Biochemist: The target is an ATP-binding protein, or possibly one domain of it: MDIELGIQNVARAVTFSTEESAEAVNATISAAVAENKPIVLNDDKGRRIIVPAGALGYAIVGSETKHAVGFGAL
The starting nanobody is: QVQLVESGGGLVQAEGSLRLSCLVSGDADDDSALGWYRQAPGKQREFVARINFNGQKSYADSVRGRFTISKDNSKKTLYLQMGSLQPEDTAVYYCRLWDYGSYWGQGTQVTVSS

Structural biologist: All the structures and changes in binding here come from computation, not measurement.

Biochemist: Numbering sequentially along each chain, what does F53P/N54D do in the nanobody's CDR2?

Structural biologist: The starting design has no reliable placement on the target, so neither old residue has known partners. The candidate ranks worse. Its placement is also uncertain, leaving no contacts to explain why.

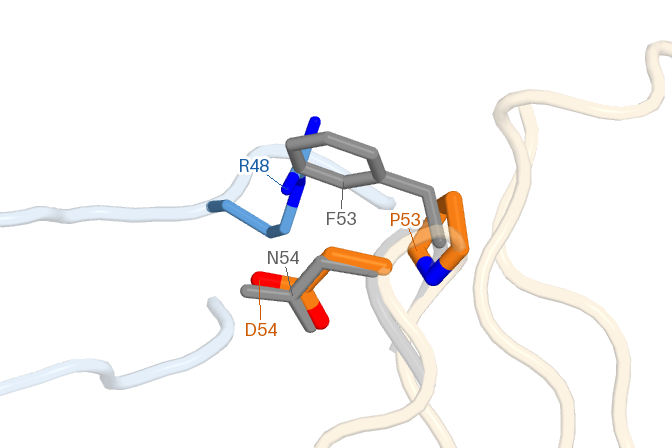
F53P/N54D near target R48, with the old binder overlaid on the new pose, old side chains gray, new ones orange and target residues blue. Throughout, dashed lines are the polar contacts of just the one model drawn; the text counts only contacts that most of the models share.

Biochemist: What about D31E in CDR1 with R50Q/F53Y/N54G in CDR2?

Structural biologist: Again, the old contacts are unknown. This candidate is inferior by the score and still lacks a trustworthy pose, so no single substitution can be blamed.

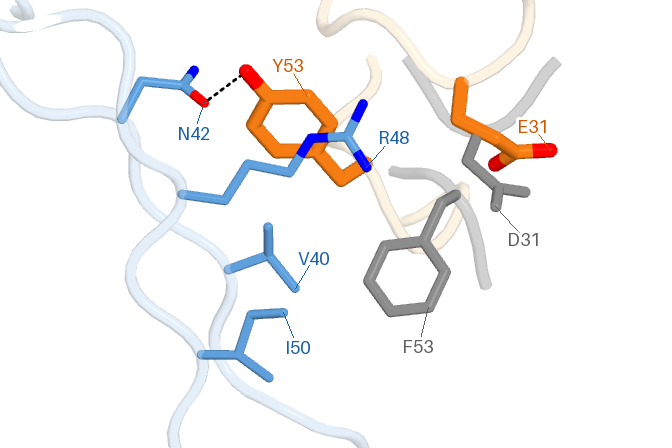
F53Y and D31E with target V40, N42, R48 and I50.

Biochemist: And N54S/Y59H, both in CDR2?

Structural biologist: Neither original residue has an assignable partner. The pair is predicted to diminish binding, and the complex remains too uncertain to suggest a cause.

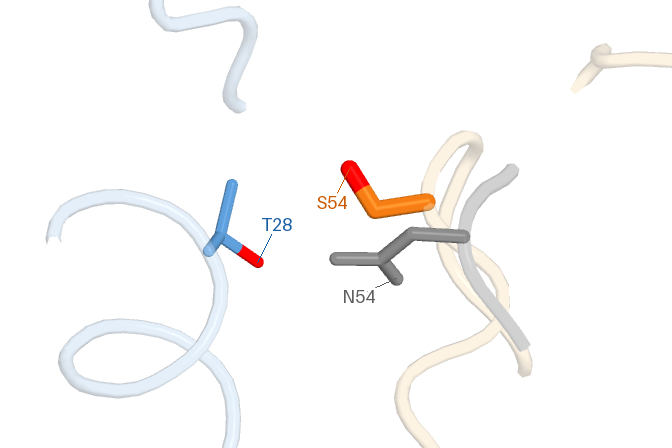
N54S near target T28, with the old binder overlaid on the new pose.

Biochemist: How does N52L/Y59P fare in the same loop?

Structural biologist: What N52 and Y59 touch is unclear. The candidate ranks worse, with its docking unresolved, so the starting design remains the running best.

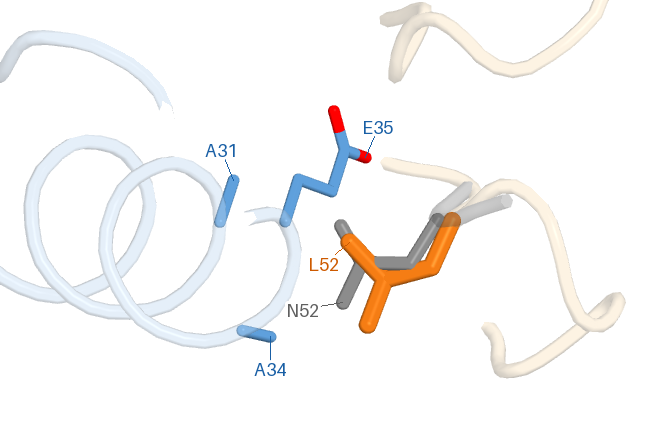
N52L with target A31, A34 and E35.

Biochemist: F53A/W98V shrinks two aromatics without known partners, in CDR2 and CDR3. What happens?

Structural biologist: It is predicted to boost binding and becomes the running best. A credible pose emerges, with V98 against target E20 and N42, while A53 makes no consistent contact. Removing bulk may let the loops approach the target, though either substitution could be responsible.

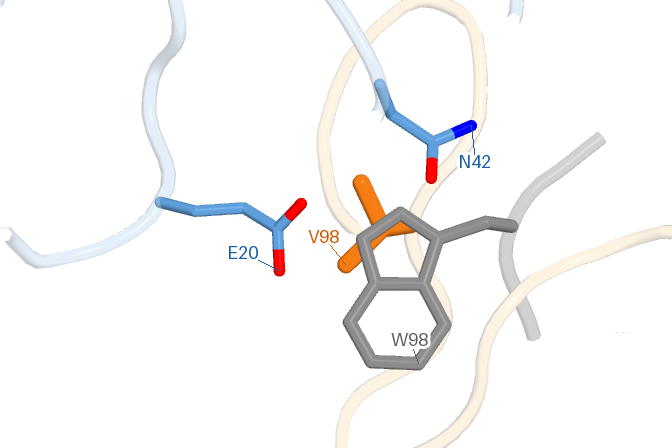
W98V with target E20 and N42.

Biochemist: Next is N52D/N54L in CDR2. What do those asparagines touch?

Structural biologist: N52 rests against target V40, and N54 grazes P38 and V40. The candidate is superior by the score, so both substitutions carry forward. D52 keeps its contact, L54 settles onto V40, and binder Q56 gains a hydrogen bond to the P38 backbone. Leucine plausibly suits this hydrophobic stretch of strand, but its effect is not isolated.

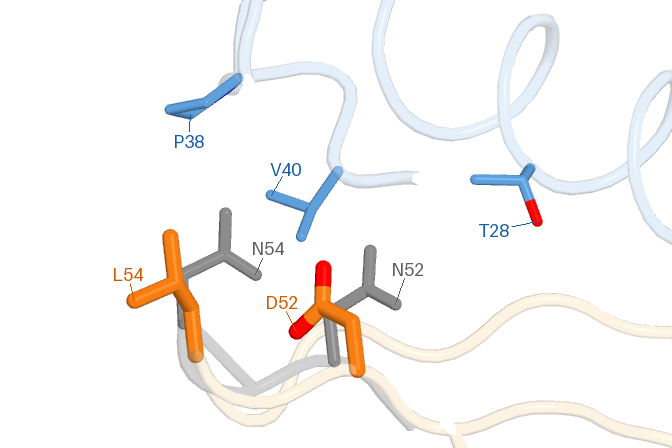
N52D/N54L with target T28, P38 and V40.

Biochemist: What about S58F in CDR2 with V98K in CDR3?

Structural biologist: S58 lies against A27 on the target's helix and hydrogen-bonds to T28, while V98 contacts target E20. The pair ranks far worse, and the pose becomes unreliable. Phenylalanine may crowd the helix, or lysine may fit poorly despite the nearby acid.

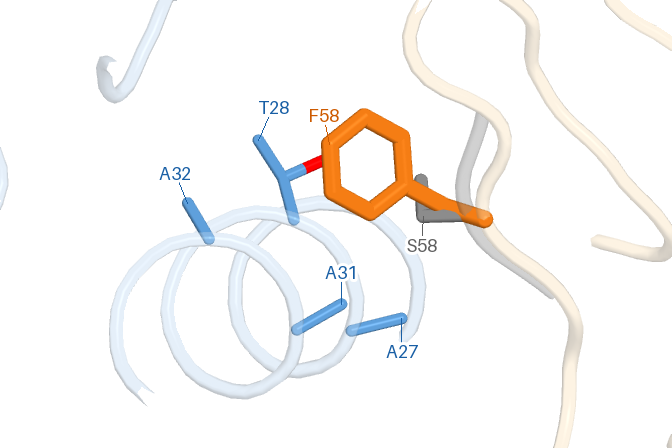
S58F with target A27, T28, A31 and A32.

Biochemist: And A33G in CDR1 with Q56E in CDR2?

Structural biologist: A33 brushes target E20 and N42. Q56 leans on target K37 and hydrogen-bonds to the P38 backbone. This candidate is predicted to diminish binding sharply, and no dependable pose survives. Glutamate cannot donate a hydrogen bond to a backbone carbonyl as glutamine can, which may matter, although glycine could also loosen CDR1.

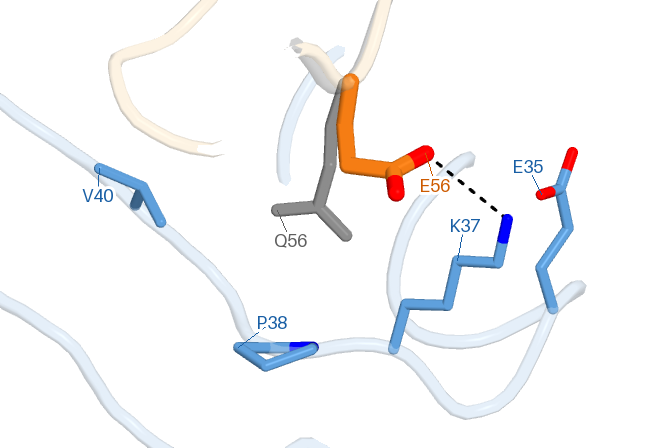
Q56E with target E35, K37, P38 and V40.

Biochemist: How about S32A in CDR1 with G101R in CDR3?

Structural biologist: S32 only skims target N42, and G101 does the same at E19. The candidate ranks better and is the new running best. Both new residues remain marginal, with no salt bridge from R101. Elsewhere, binder F47 gains a backbone hydrogen bond to E23, V98 reaches E19 and Y100 meets D44, while R50 loses its hydrogen bond to N42. The benefit may come from a small resettling of the interface.

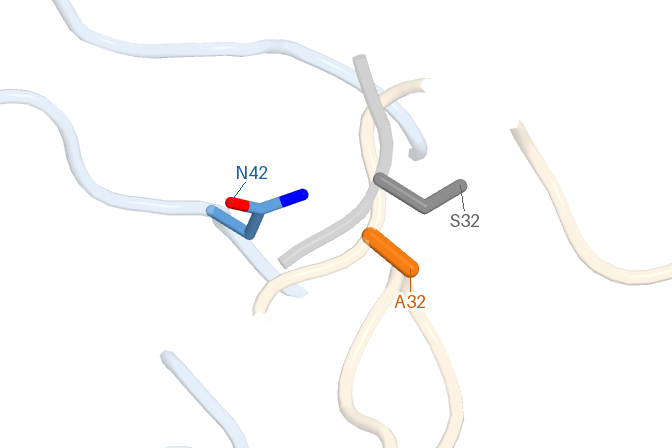
S32A with target N42.

Biochemist: What does A33V/Q56D/V98I/Y100V do across the three loops?

Structural biologist: A33 lightly contacts target E20 and N42, and Q56 lies against K37 and P38, keeping its backbone bond. V98 sits on E19 and E20, and Y100 covers D44, K45 and G46. The candidate is far inferior by the score, with no credible placement. An acid again replaces Q56, a possible cause, but the other substitutions cloud that inference.

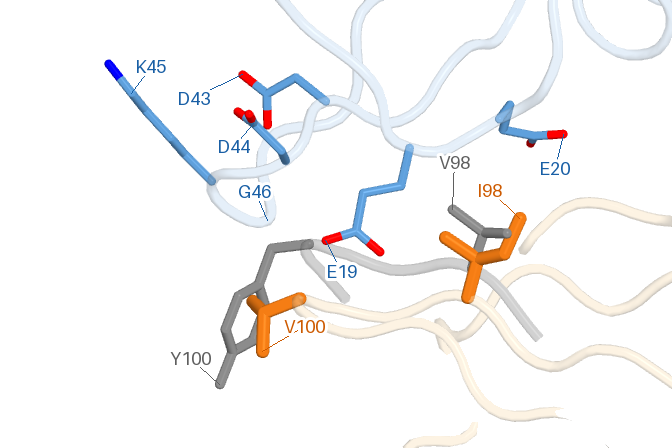
Y100V and V98I with target E19, E20 and D43 through G46.

Biochemist: And A32L in CDR1 with R50Y in CDR2?

Structural biologist: A32 just reaches target N42. R50 forms a salt bridge with target E20, rests against T28, and hydrogen-bonds to both T28 and the V40 backbone. The candidate ranks far worse and cannot be placed reliably. Tyrosine's rigid ring may not fit where arginine does, or leucine may crowd N42.

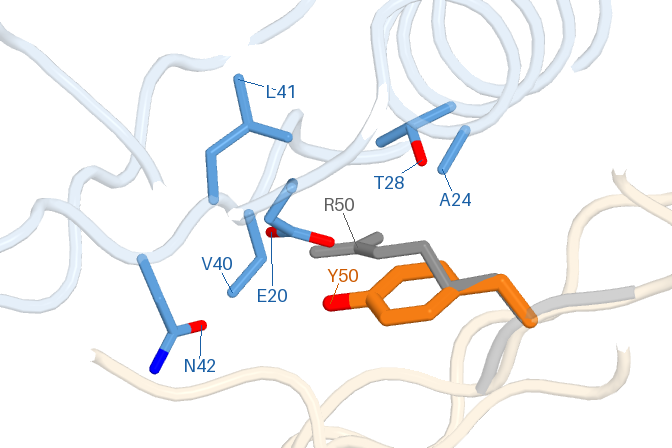
R50Y with target E20, A24, T28 and V40 through N42, with the variant overlaid on the earlier pose.

Biochemist: What if that arginine and the lightly engaged A33 change together, as A33S/R50V?

Structural biologist: It ranks about the same, so the running best stands. S33 hydrogen-bonds to target E20, while V50 only grazes E20, A24 and T28. Binder F47 and S58 lose their hydrogen bonds to E23 and T28. Serine may partly compensate, but the salt bridge appears dispensable here, which points toward poor fit in the tyrosine candidate.

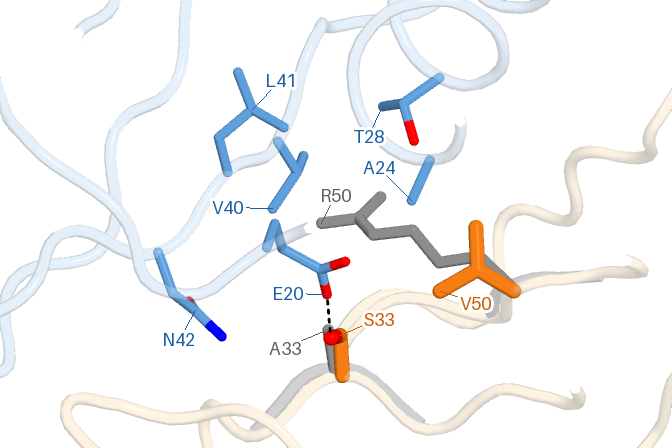
A33S/R50V with target E20, A24, T28 and V40 through N42.

Biochemist: What about K57F in CDR2 with R96H in CDR3?

Structural biologist: K57's backbone hydrogen-bonds to target K37, and R96 hydrogen-bonds to the E19 backbone. The pair is predicted to diminish binding. Both bonds vanish, leaving F57 faintly touching A31 and K37, and H96 faintly touching E19. Binder S58 also loses its bond to T28, and Y100 leaves G46. Histidine may be too short to replace arginine, and phenylalanine may shift CDR2.

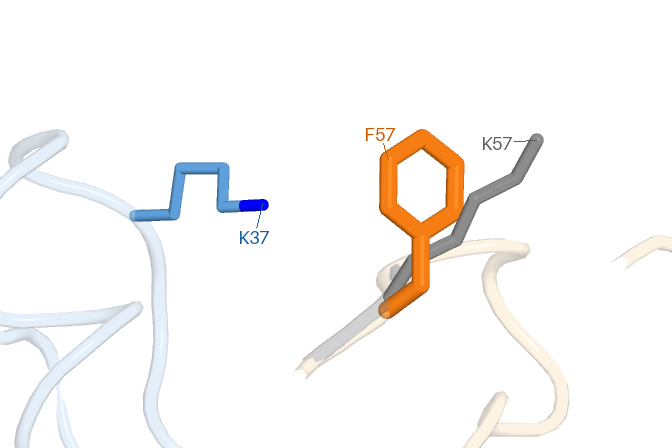
K57F with target K37.

Biochemist: How does D29F/S58A/D99L/Y100D fare, with substitutions in every loop?

Structural biologist: D29 has no steady partner, S58 contacts target A27 and hydrogen-bonds to T28, D99 skims N42 and D43, and Y100 spans D44 to G46. The candidate is superior by the score and becomes the running best. F29 stays unengaged, A58 keeps A27, L99 stays peripheral and D100 retains only D44. The backbone hydrogen bonds from binder D31 to N42 and F47 to E23 disappear, as does S102's packing against E19. These contacts do not explain the gain. Removing an acid near target D43 might help, but another arrives beside D44.

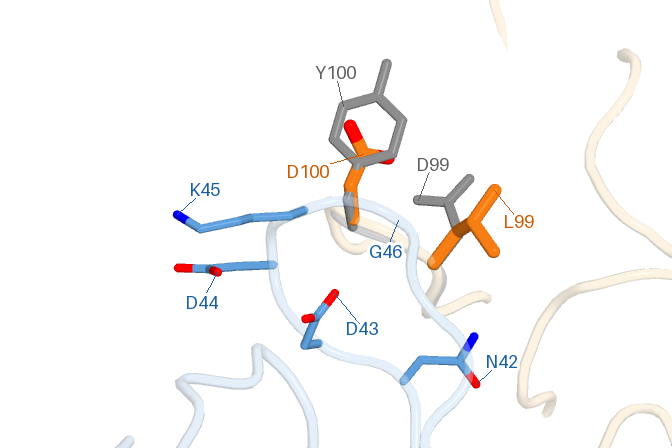
Y100D and D99L with target N42 through G46.

Biochemist: And V98L/L99S in CDR3?

Structural biologist: V98 nestles against target E19 and E20, while L99 brushes N42 and D43. This one ranks far worse. L98 contacts E20 and N42, and S99 grazes D43 and G46. Binder S102 gains hydrogen bonding to E19, but framework Y37 stops pressing on target S21. The longer leucine may displace the nanobody, though serine could contribute.

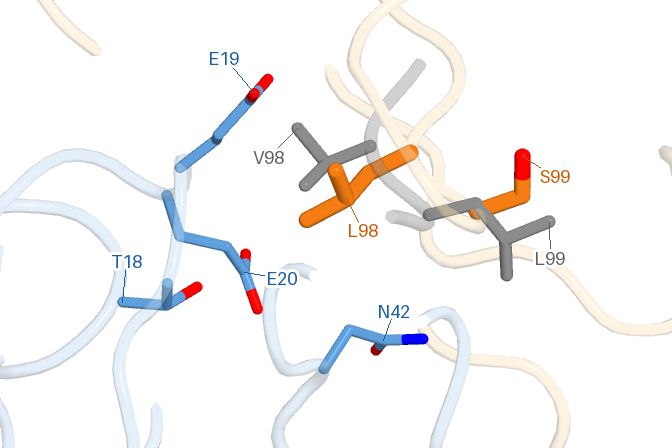
V98L/L99S with target T18, E19, E20 and N42.

Biochemist: What about L99T/S102G, also in CDR3?

Structural biologist: L99 is at the fringe of target N42 and D43, and S102 at the fringe of E19. The candidate is level by the score and is not kept. T99 and G102 make the same light contacts. Position 99 thus seems to accept a small polar residue, casting more suspicion on V98L in the previous candidate.

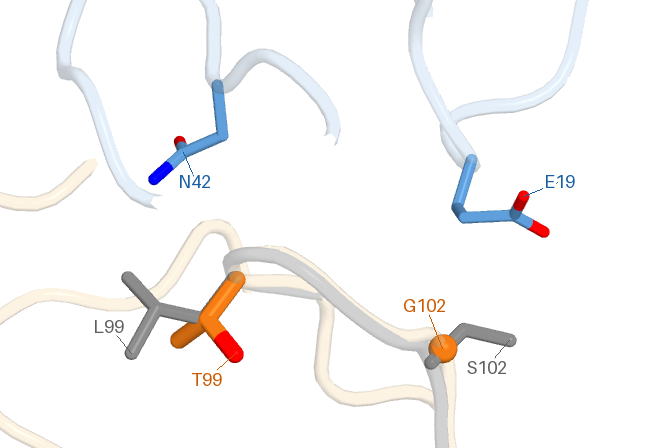
L99T/S102G with target E19 and N42.

Biochemist: Which design is best overall?

Structural biologist: The one carrying D29F/S32A/N52D/F53A/N54L/S58A/W98V/D99L/Y100D/G101R. It ranks far better than the start and has a confidently predicted interface: QVQLVESGGGLVQAEGSLRLSCLVSGDAFDDAALGWYRQAPGKQREFVARIDALGQKAYADSVRGRFTISKDNSKKTLYLQMGSLQPEDTAVYYCRLVLDRSYWGQGTQVTVSS

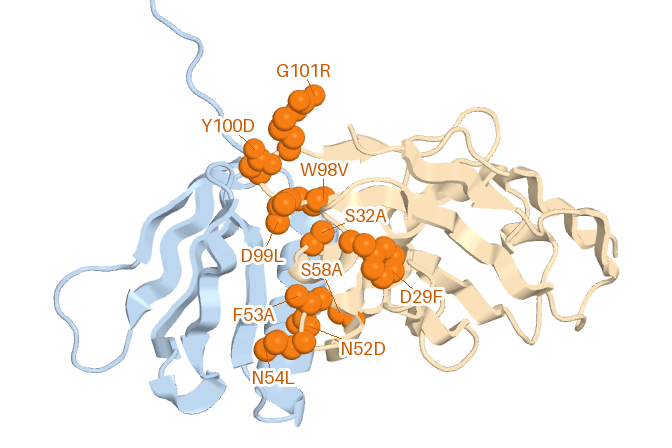
The whole final complex, with the target pale blue, the binder pale orange and side chains that differ from the start as orange spheres.

Biochemist: So what does this target want from a binder?

Structural biologist: Against its helix, the predictions favor aromatic framework F47 over E23, A24 and A27, with Y37 hydrogen-bonding to neighboring S21 and a small residue at binder position 58. Along its strand, they favor D52 and hydrophobic L54 on V40, and glutamine at 56 to bond with the P38 backbone. Around target E19 and E20, they favor long R96 and compact V98. Binder R50 links E20, T28 and V40, although valine is tolerated there alongside S33. Binder D31 adds a salt bridge to R48 and D100 contacts D44, while binder positions 99 and 102 look permissive.

The predictions argue against rings at binder positions 50 and 58, acids at 56, and anything larger than valine at 98. Since every candidate combines substitutions, these preferences remain inferences.